The target is [Ribosomal protein bS18]-alanine N-acetyltransferase from Neisseriales.

Target sequence: MIAFRAGKPGDVEEMAALEARATAHPWRIGQYRDSLLAGHLCLVMTQDDTVCGQAFAMLVLNEAEILNIAIDPTHQGQGWGRQLLDELLTQLRQFGAHRVFLEVRESNRAARSLYQHRGFVETGLRKHYYPTATGREHAILMEIQL

Starting minibinder sequence: MVTKVPVVLAILYSDGHKPIGSAGQIKTDNFELEGDTLIATIEKVPIDLSKYKYARVAMADENNQQIGRVRRAEIKEVIEKDDYYIVKFKLYEN

This is the structural model for those sequences.
């Protein structure tokens, strides 16, 4: 059974382990703790009480920025990314956000596709923004009006 | 902007890619905006400002309603005085 709940400090190790399996560029474990202490919105998706996805967003007045989103790779391709993103946007709207924006690595085609299918549009590009193993890559700026 | 009506809210972060941590929030009605440069004067807070390089900057009116858009920003300079800081931001279009 898929369920959503607010993340808590006890989830940090599980969330970090999930992201380390899901991407080449995971947050460090301390960044999860920092984000929770900052009071950012942390949404956890569970299957049978096991964390299978998470998202972090920061509200600033009537806008929000998606900071991090990850789905357990053993469950990718089942529409769970869409479900997590839809729930996140619903909660952000409920908290008063009218615009949600984000930055994503140019090479992260899966995330860009997820955002595009949900209705995010590209609004800009930050050249050589993200480090890579051999240099740097661009960030794609995206947003959606709620 | 007319002088001294809105407050500036800046959320500070050290990672060049995304905000992390909340310890770096500042709020002030004492600022000047010249082109893409925002110069803010803030009372000292229990935050080590030297560890932050980036910000998200917004302005709000007296009813906490947003004026304009949230702006991406880079912290260009932090000047420490006896009882306050002067923080210089470069603002970017989103």
């Amino acid at each position: 059974m898929i369920a959503f709940r607010a993340g808590k400090p006890g989830d940090v190790e599980e969330m970090a382990a999930l992201e380390a399996r899901a991407t080449a560029h995971p947050w460090r474990i301390g960044q999860y703790r920092d984000s929770l202490l900052a009071g950012h919105l942390c949404l956890v998706m569970t299957q049978d009480d096991t964390v299978c996805g998470q998202a972090f967003a920061m509200l600033v007045l009537n806008e929000a920025e998606i900071l991090n989103i990850a789905i357990d790779p053993t469950h990718q391709g089942q529409g769970w990314g869409r479900q997590l993103l839809d729930e996140l946007l619903t909660q952000l709207r409920q908290f008063g956000a009218h615009r949600v924006f984000l930055e994503v690595r140019e090479s992260n085609r899966a995330a860009r596709s997820l955002y595009q299918h949900r209705g995010f549009v590209e609004t800009g590009l930050r050249k050589h923004y993200y480090p890579t193993a051999t240099g740097r890559e661009h960030a794609i700026l995206m947003e959606i009006q709620l | 902007m007319v002088t001294k009506v809105p407050v500036v809210l800046a959320i500070l972060y050290s990672d060049g890619h995304k905000p992390i941590g909340s310890a770096g929030q500042i709020k002030t009605d004492n600022f000047e905006l010249e082109g893409d440069t925002l110069i803010a004067t803030i009372e000292k807070v229990p935050i080590d400002l030297s560890k932050y390089k980036y910000a998200r900057v917004a302005m709000a009116d007296e009813n906490n309603q947003q004026i304009g858009r949230v702006r991406r920003a880079e912290i260009k300079e932090v000047i420490e005085k006896d009882d306050y800081y002067i923080v210089k931001f470069k603002l970017y279009e989103n």

All structures and outcomes described here are computed by a model, and none has been measured experimentally.

The first round edits the binder with N64W and Q66V, and the predicted effect is strongly negative. Q66 hydrogen-bonds to the target's E63 and the backbone of its N62, bonds that a valine side chain cannot make. W64, like the asparagine before it, only grazes the target's L61. The binder also shifts, pulling its I11 away from the target's M58 and V60. The lost hydrogen bonds are a plausible cause, and the starting design stays.

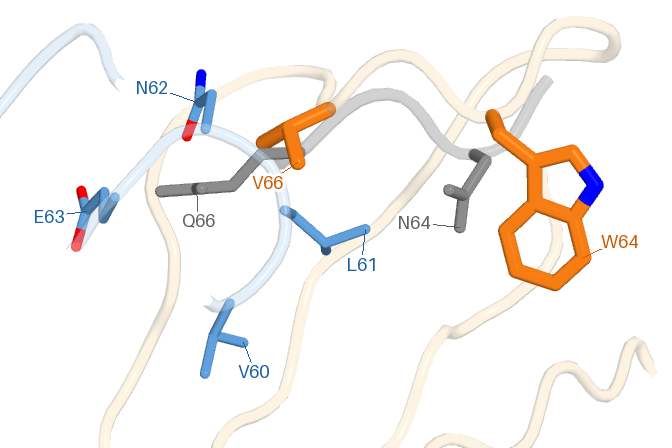
Q66V and N64W near the target's V60, L61, N62 and E63, with old side chains in gray, new ones in orange and target residues in blue. Only one of the repeated predictions is pictured each time, with dashes for its possible hydrogen bonds; a bond that most other predictions lack is treated as absent in the text.

Round two tries I20K and V70L, which are predicted to impair binding. In a binder loop, I20 rests against the target's Q31, which lysine hardly reaches. L70 keeps the valine's contacts with the target's V60, E63 and F101, but the binder's nearby R72 stops packing against the target's F101 and E103. The larger leucine may be displacing its neighbor. Neither edit is kept.

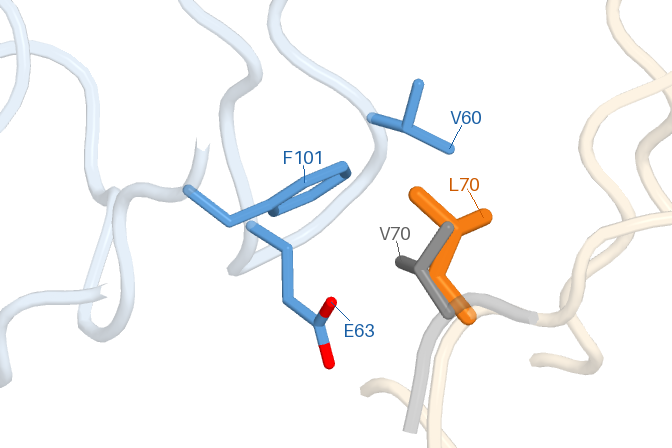
V70L beside the target's V60, E63 and F101.

With A60L and R69E in round three, predicted affinity decreases sharply. The model cannot place this variant reliably, so only the old contacts offer clues. The binder's A60 sits against the target's L61, where leucine may be too bulky. Its R69 forms a salt bridge with the target's E143, and glutamate would turn that attraction into repulsion, even if it better suits the target's adjacent R99.

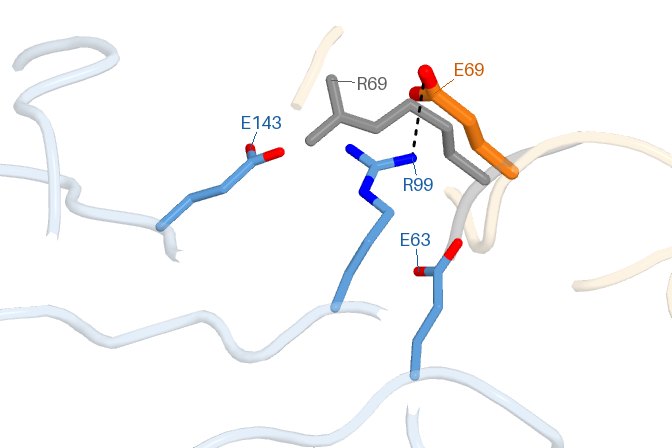
R69E with the target's E63, R99 and E143.

Round four pairs Q66K with V70M, and the predicted effect is strongly negative, with no dependable bound structure. The binder's Q66 and V70 both hydrogen-bond to the target's E63, V70 through its backbone. Lysine offers a complementary charge but may not reproduce the amide's geometry, while methionine is longer than the valine that fits against the target's V60 and F101.

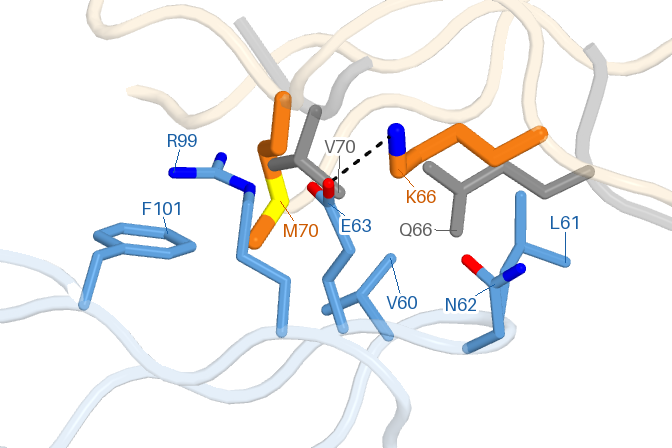
V70M and Q66K among the target's V60, L61, N62, E63, R99 and F101.

For H17M and A60V in round five, predicted affinity decreases. The binder's H17 hydrogen-bonds with the target's Y129 and lies along its Y129 to P131 loop, whereas methionine finds no lasting partner. The new valine still meets the target's L61, but elsewhere the binder's I11 loses the target's M58, R56 loses its salt bridge to E103, and V70 loses F101. This suggests a general loosening, and the starting design remains the best design so far.

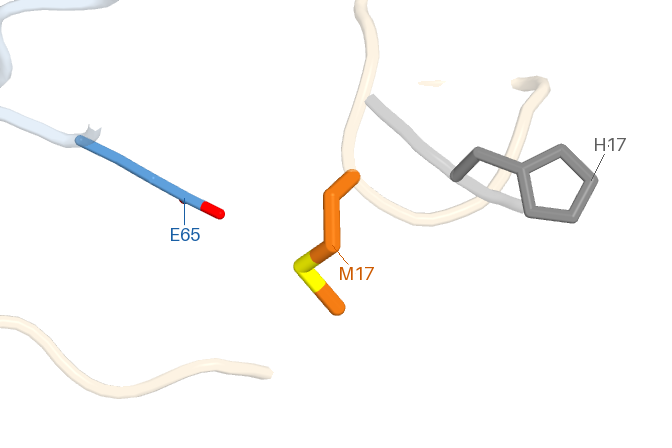
H17M near the target's E65, with the old binder laid onto the new pose.

Round six brings R69K and V70E, a pair predicted to impair binding severely. The binder's position becomes uncertain. Lysine keeps the charge that pairs with the target's E143, but lacks arginine's reach and flat guanidinium group. E70 would put an acid against the target's hydrophobic V60 and F101 and beside its acidic E63, which is probably costly.

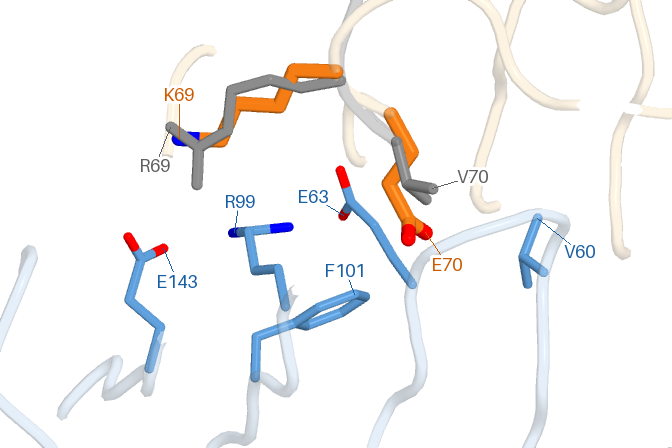
R69K and V70E near the target's V60, E63, R99, F101 and E143, with the variant laid onto the earlier design's pose.

In round seven, H17N and I20P are predicted to improve binding. N17 gives up the histidine's hydrogen bonds and only brushes the target's W27, Y130 and P131. P20, however, extends the isoleucine's contact with the target's Q31 to W27, D34 and S35, and the binder's R72 gains a hydrogen bond to the backbone of the target's L102. Proline restricts backbone motion and may settle the loop against this surface, although the edits are not tested separately. Both carry forward.

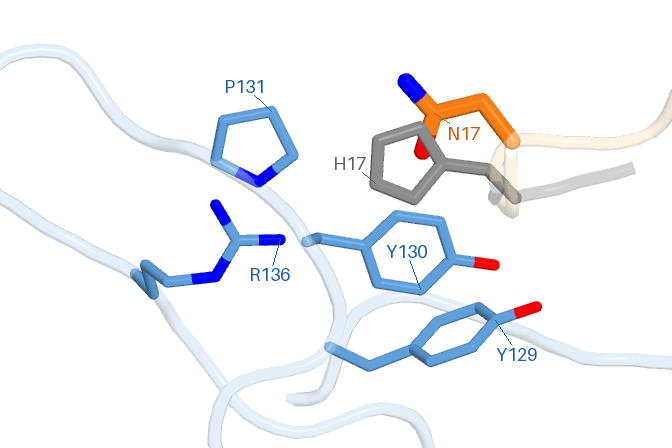
H17N beside the target's Y129, Y130, P131 and R136.

Predicted affinity decreases steeply with round eight's Q66R and R72Q, and the model finds no convincing placement. The binder's R72, on a strand, forms a salt bridge with the target's E103 and lies against F101 and L141. Glutamine is shorter and neutral, so it cannot keep that bridge. Arginine at binder position 66 may also fit poorly where glutamine bonds to the target's N62 and E63.

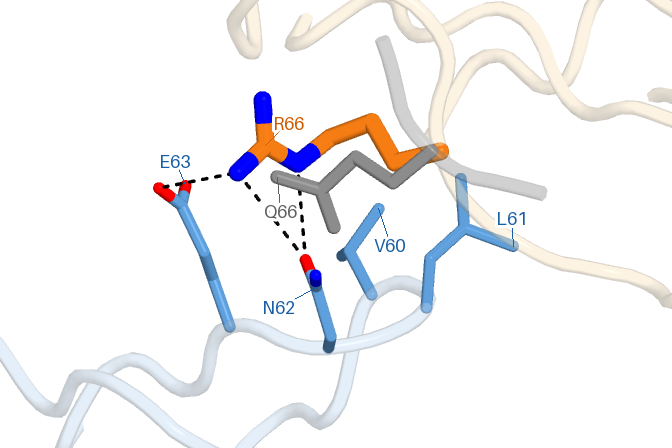
Q66R with the target's V60, L61, N62 and E63.

Round nine makes P20N and R69Q, with a strongly negative predicted effect and no reliable pose. Asparagine removes the proline ring that lies against the target's W27 and the helix around Q31, while glutamine removes the charge that pairs with the target's E143. Either loss could be responsible.

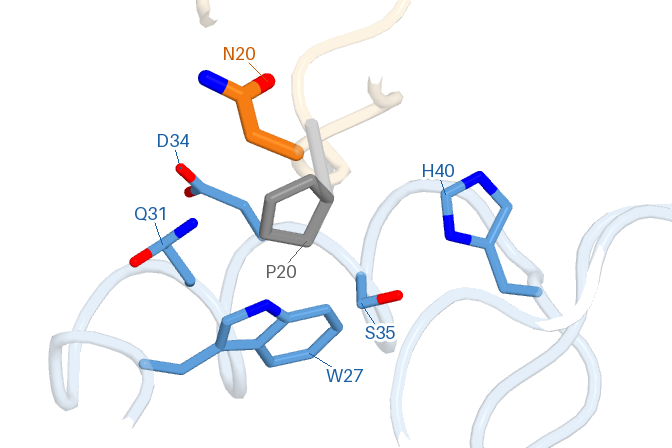
P20N near the target's W27, Q31, D34, S35 and H40.

A60Y and R72E, in round ten, are predicted to impair binding greatly. The new contacts cannot be read with confidence. Tyrosine is far larger than the binder alanine that now just reaches the target's L61. E72 would face the target's E103 with a like charge, and the nearby target arginines R99 and R126 apparently do not rescue the pair.

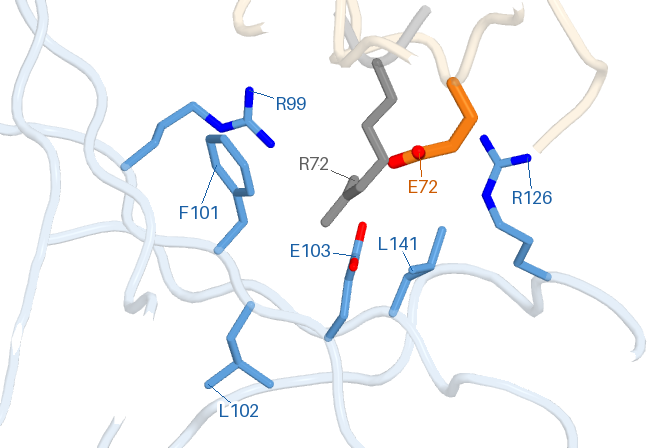
R72E among the target's R99, F101, L102, E103, R126 and L141.

Round eleven introduces G21S and A23G, and predicted affinity increases. The binder's G21 lightly touches the target's D34 and A38, and serine keeps only the touch on D34. Position 23 has no stable contact before or after. The contacts do not explain the gain, though moving a glycine could change which shapes the loop prefers. Both edits join the best design so far.

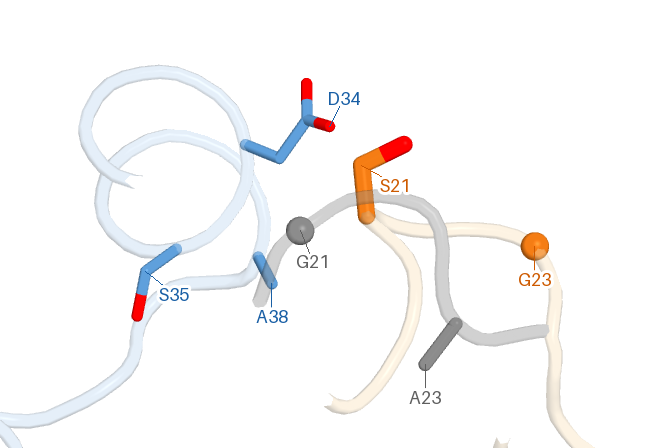
G21S and A23G near the target's D34, S35 and A38.

Round twelve combines I11W with V70L, and the predicted effect is strongly negative. W11, on the binder's first strand, meets the target's M58 and V60 just as isoleucine does, and L70 keeps the valine's partners. The binder's R72 moves closer to the target's like-charged R126, but the contacts hardly account for so large a drop. The bigger side chains may crowd the hydrophobic patch they share.

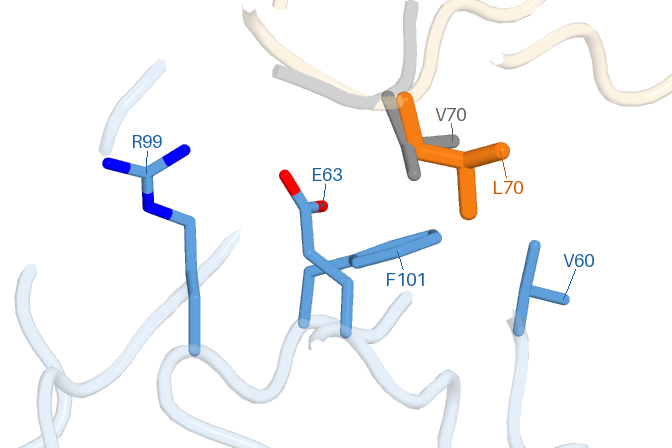
V70L against the target's V60, E63, R99 and F101.

With L9K and Y54R in round thirteen, predicted affinity decreases. K9 loses the leucine's faint contact with the target's V60. R54 stays against the target's Y129 and adds a salt bridge to E103, but the binder's R72 loses contact with the target's F101 and L102 backbone and approaches its R126. Another arginine at E103 may simply disturb those already there.

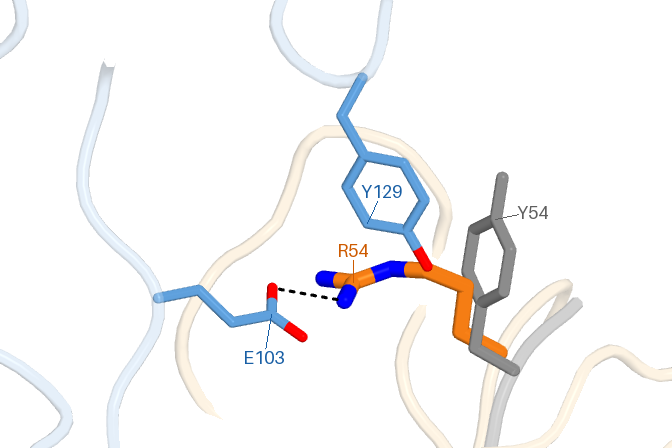
Y54R with the target's E103 and Y129.

Round fourteen tests P20N with R56Q, which are predicted to impair binding severely and leave the pose unresolved. The binder's R56, on a strand, bridges the target's E65 and E103 and leans on F101, and neutral glutamine cannot replace those salt bridges. P20 by now only skims the target's H40, but it may still shape the binder's loop, so R56Q cannot take all the blame.

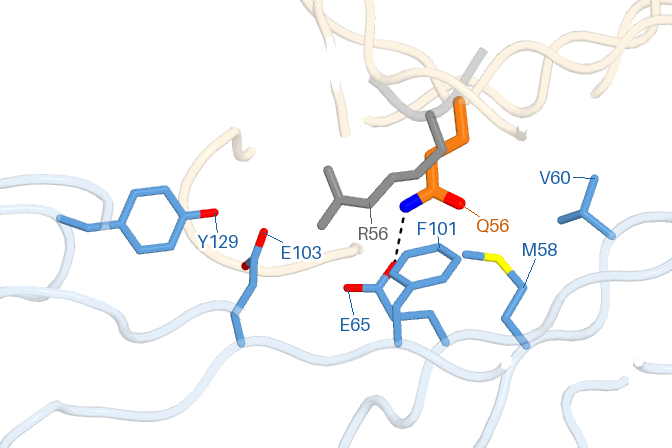
R56Q among the target's M58, V60, E65, F101, E103 and Y129.

S21A and Y92F in round fifteen leave predicted affinity essentially unchanged. Each removes a hydroxyl group, and the binder loses both S21's slight contact with the target's D34 and Y92's packing against its R126. These contacts seem to contribute little. The edits are not kept.

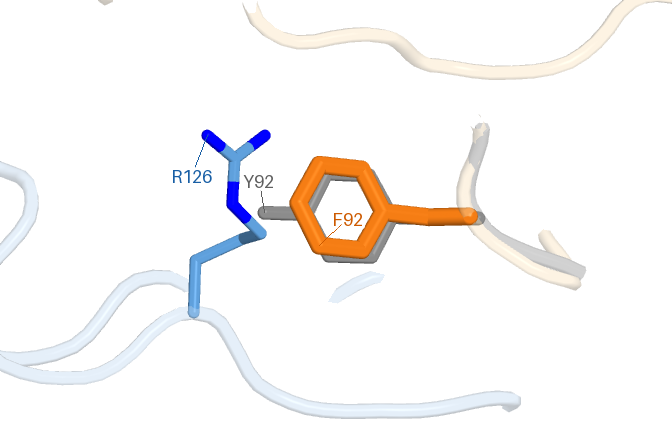
Y92F beside the target's R126.

In round sixteen, S14E and N17E have a positive predicted effect. E14 has no lasting target contact, like the serine before it. E17 keeps the asparagine's contact with the target's Y130, adds a salt bridge to R105, and hydrogen-bonds through its backbone to W27 and Q31. The binder's Y13 now meets the target's E65 and its D15 pairs with R136, although its R72 loses F101. An acidic loop plausibly suits these target arginines, and both edits are kept.

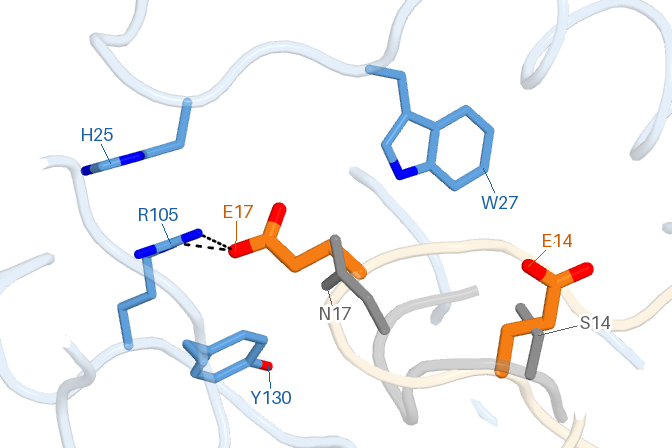
N17E and S14E near the target's H25, W27, R105 and Y130.

The best design overall carries S14E, H17E, I20P, G21S and A23G. Its predicted affinity is far higher than the starting design's, and its interface is modelled with confidence.

Final sequence: MVTKVPVVLAILYEDGEKPPSSGGQIKTDNFELEGDTLIATIEKVPIDLSKYKYARVAMADENNQQIGRVRRAEIKEVIEKDDYYIVKFKLYEN

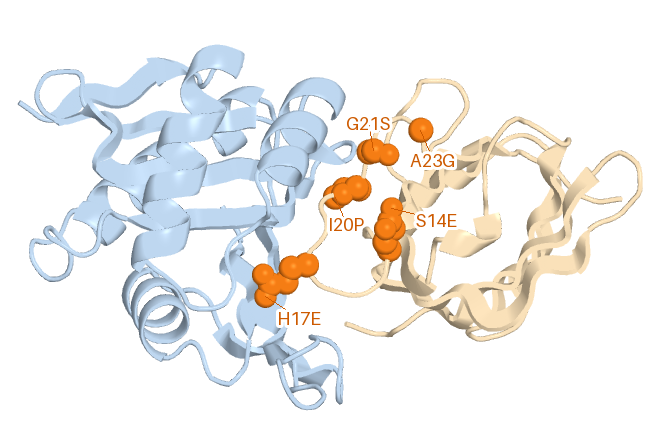
The whole final complex, with the target in pale blue, the binder in pale orange and side chains that differ from the start as orange spheres.

The predictions favor a binder that preserves its core contacts, though paired edits make each position's role an inference. Moderately sized, branched hydrophobic side chains, I11 and V70, cover the target's M58, V60 and F101, and Q66 supplies an amide for the target's N62 and E63. Arginines at binder positions 56, 69 and 72 meet the target's acidic E65, E103 and E143. The gains come from binder positions 14 to 23, where the favored loop offers D15 and E17 to the target's R136 and R105, lays P19 against its W27, Q31 and S35, and sets P20 against its H40, M58 and L67. The predictions argue against added bulk at binder positions 11, 60 and 70, an acid at 70, replacing Q66 or P20, another arginine at 54, and neutralizing or reversing the charges at 56, 69 and 72.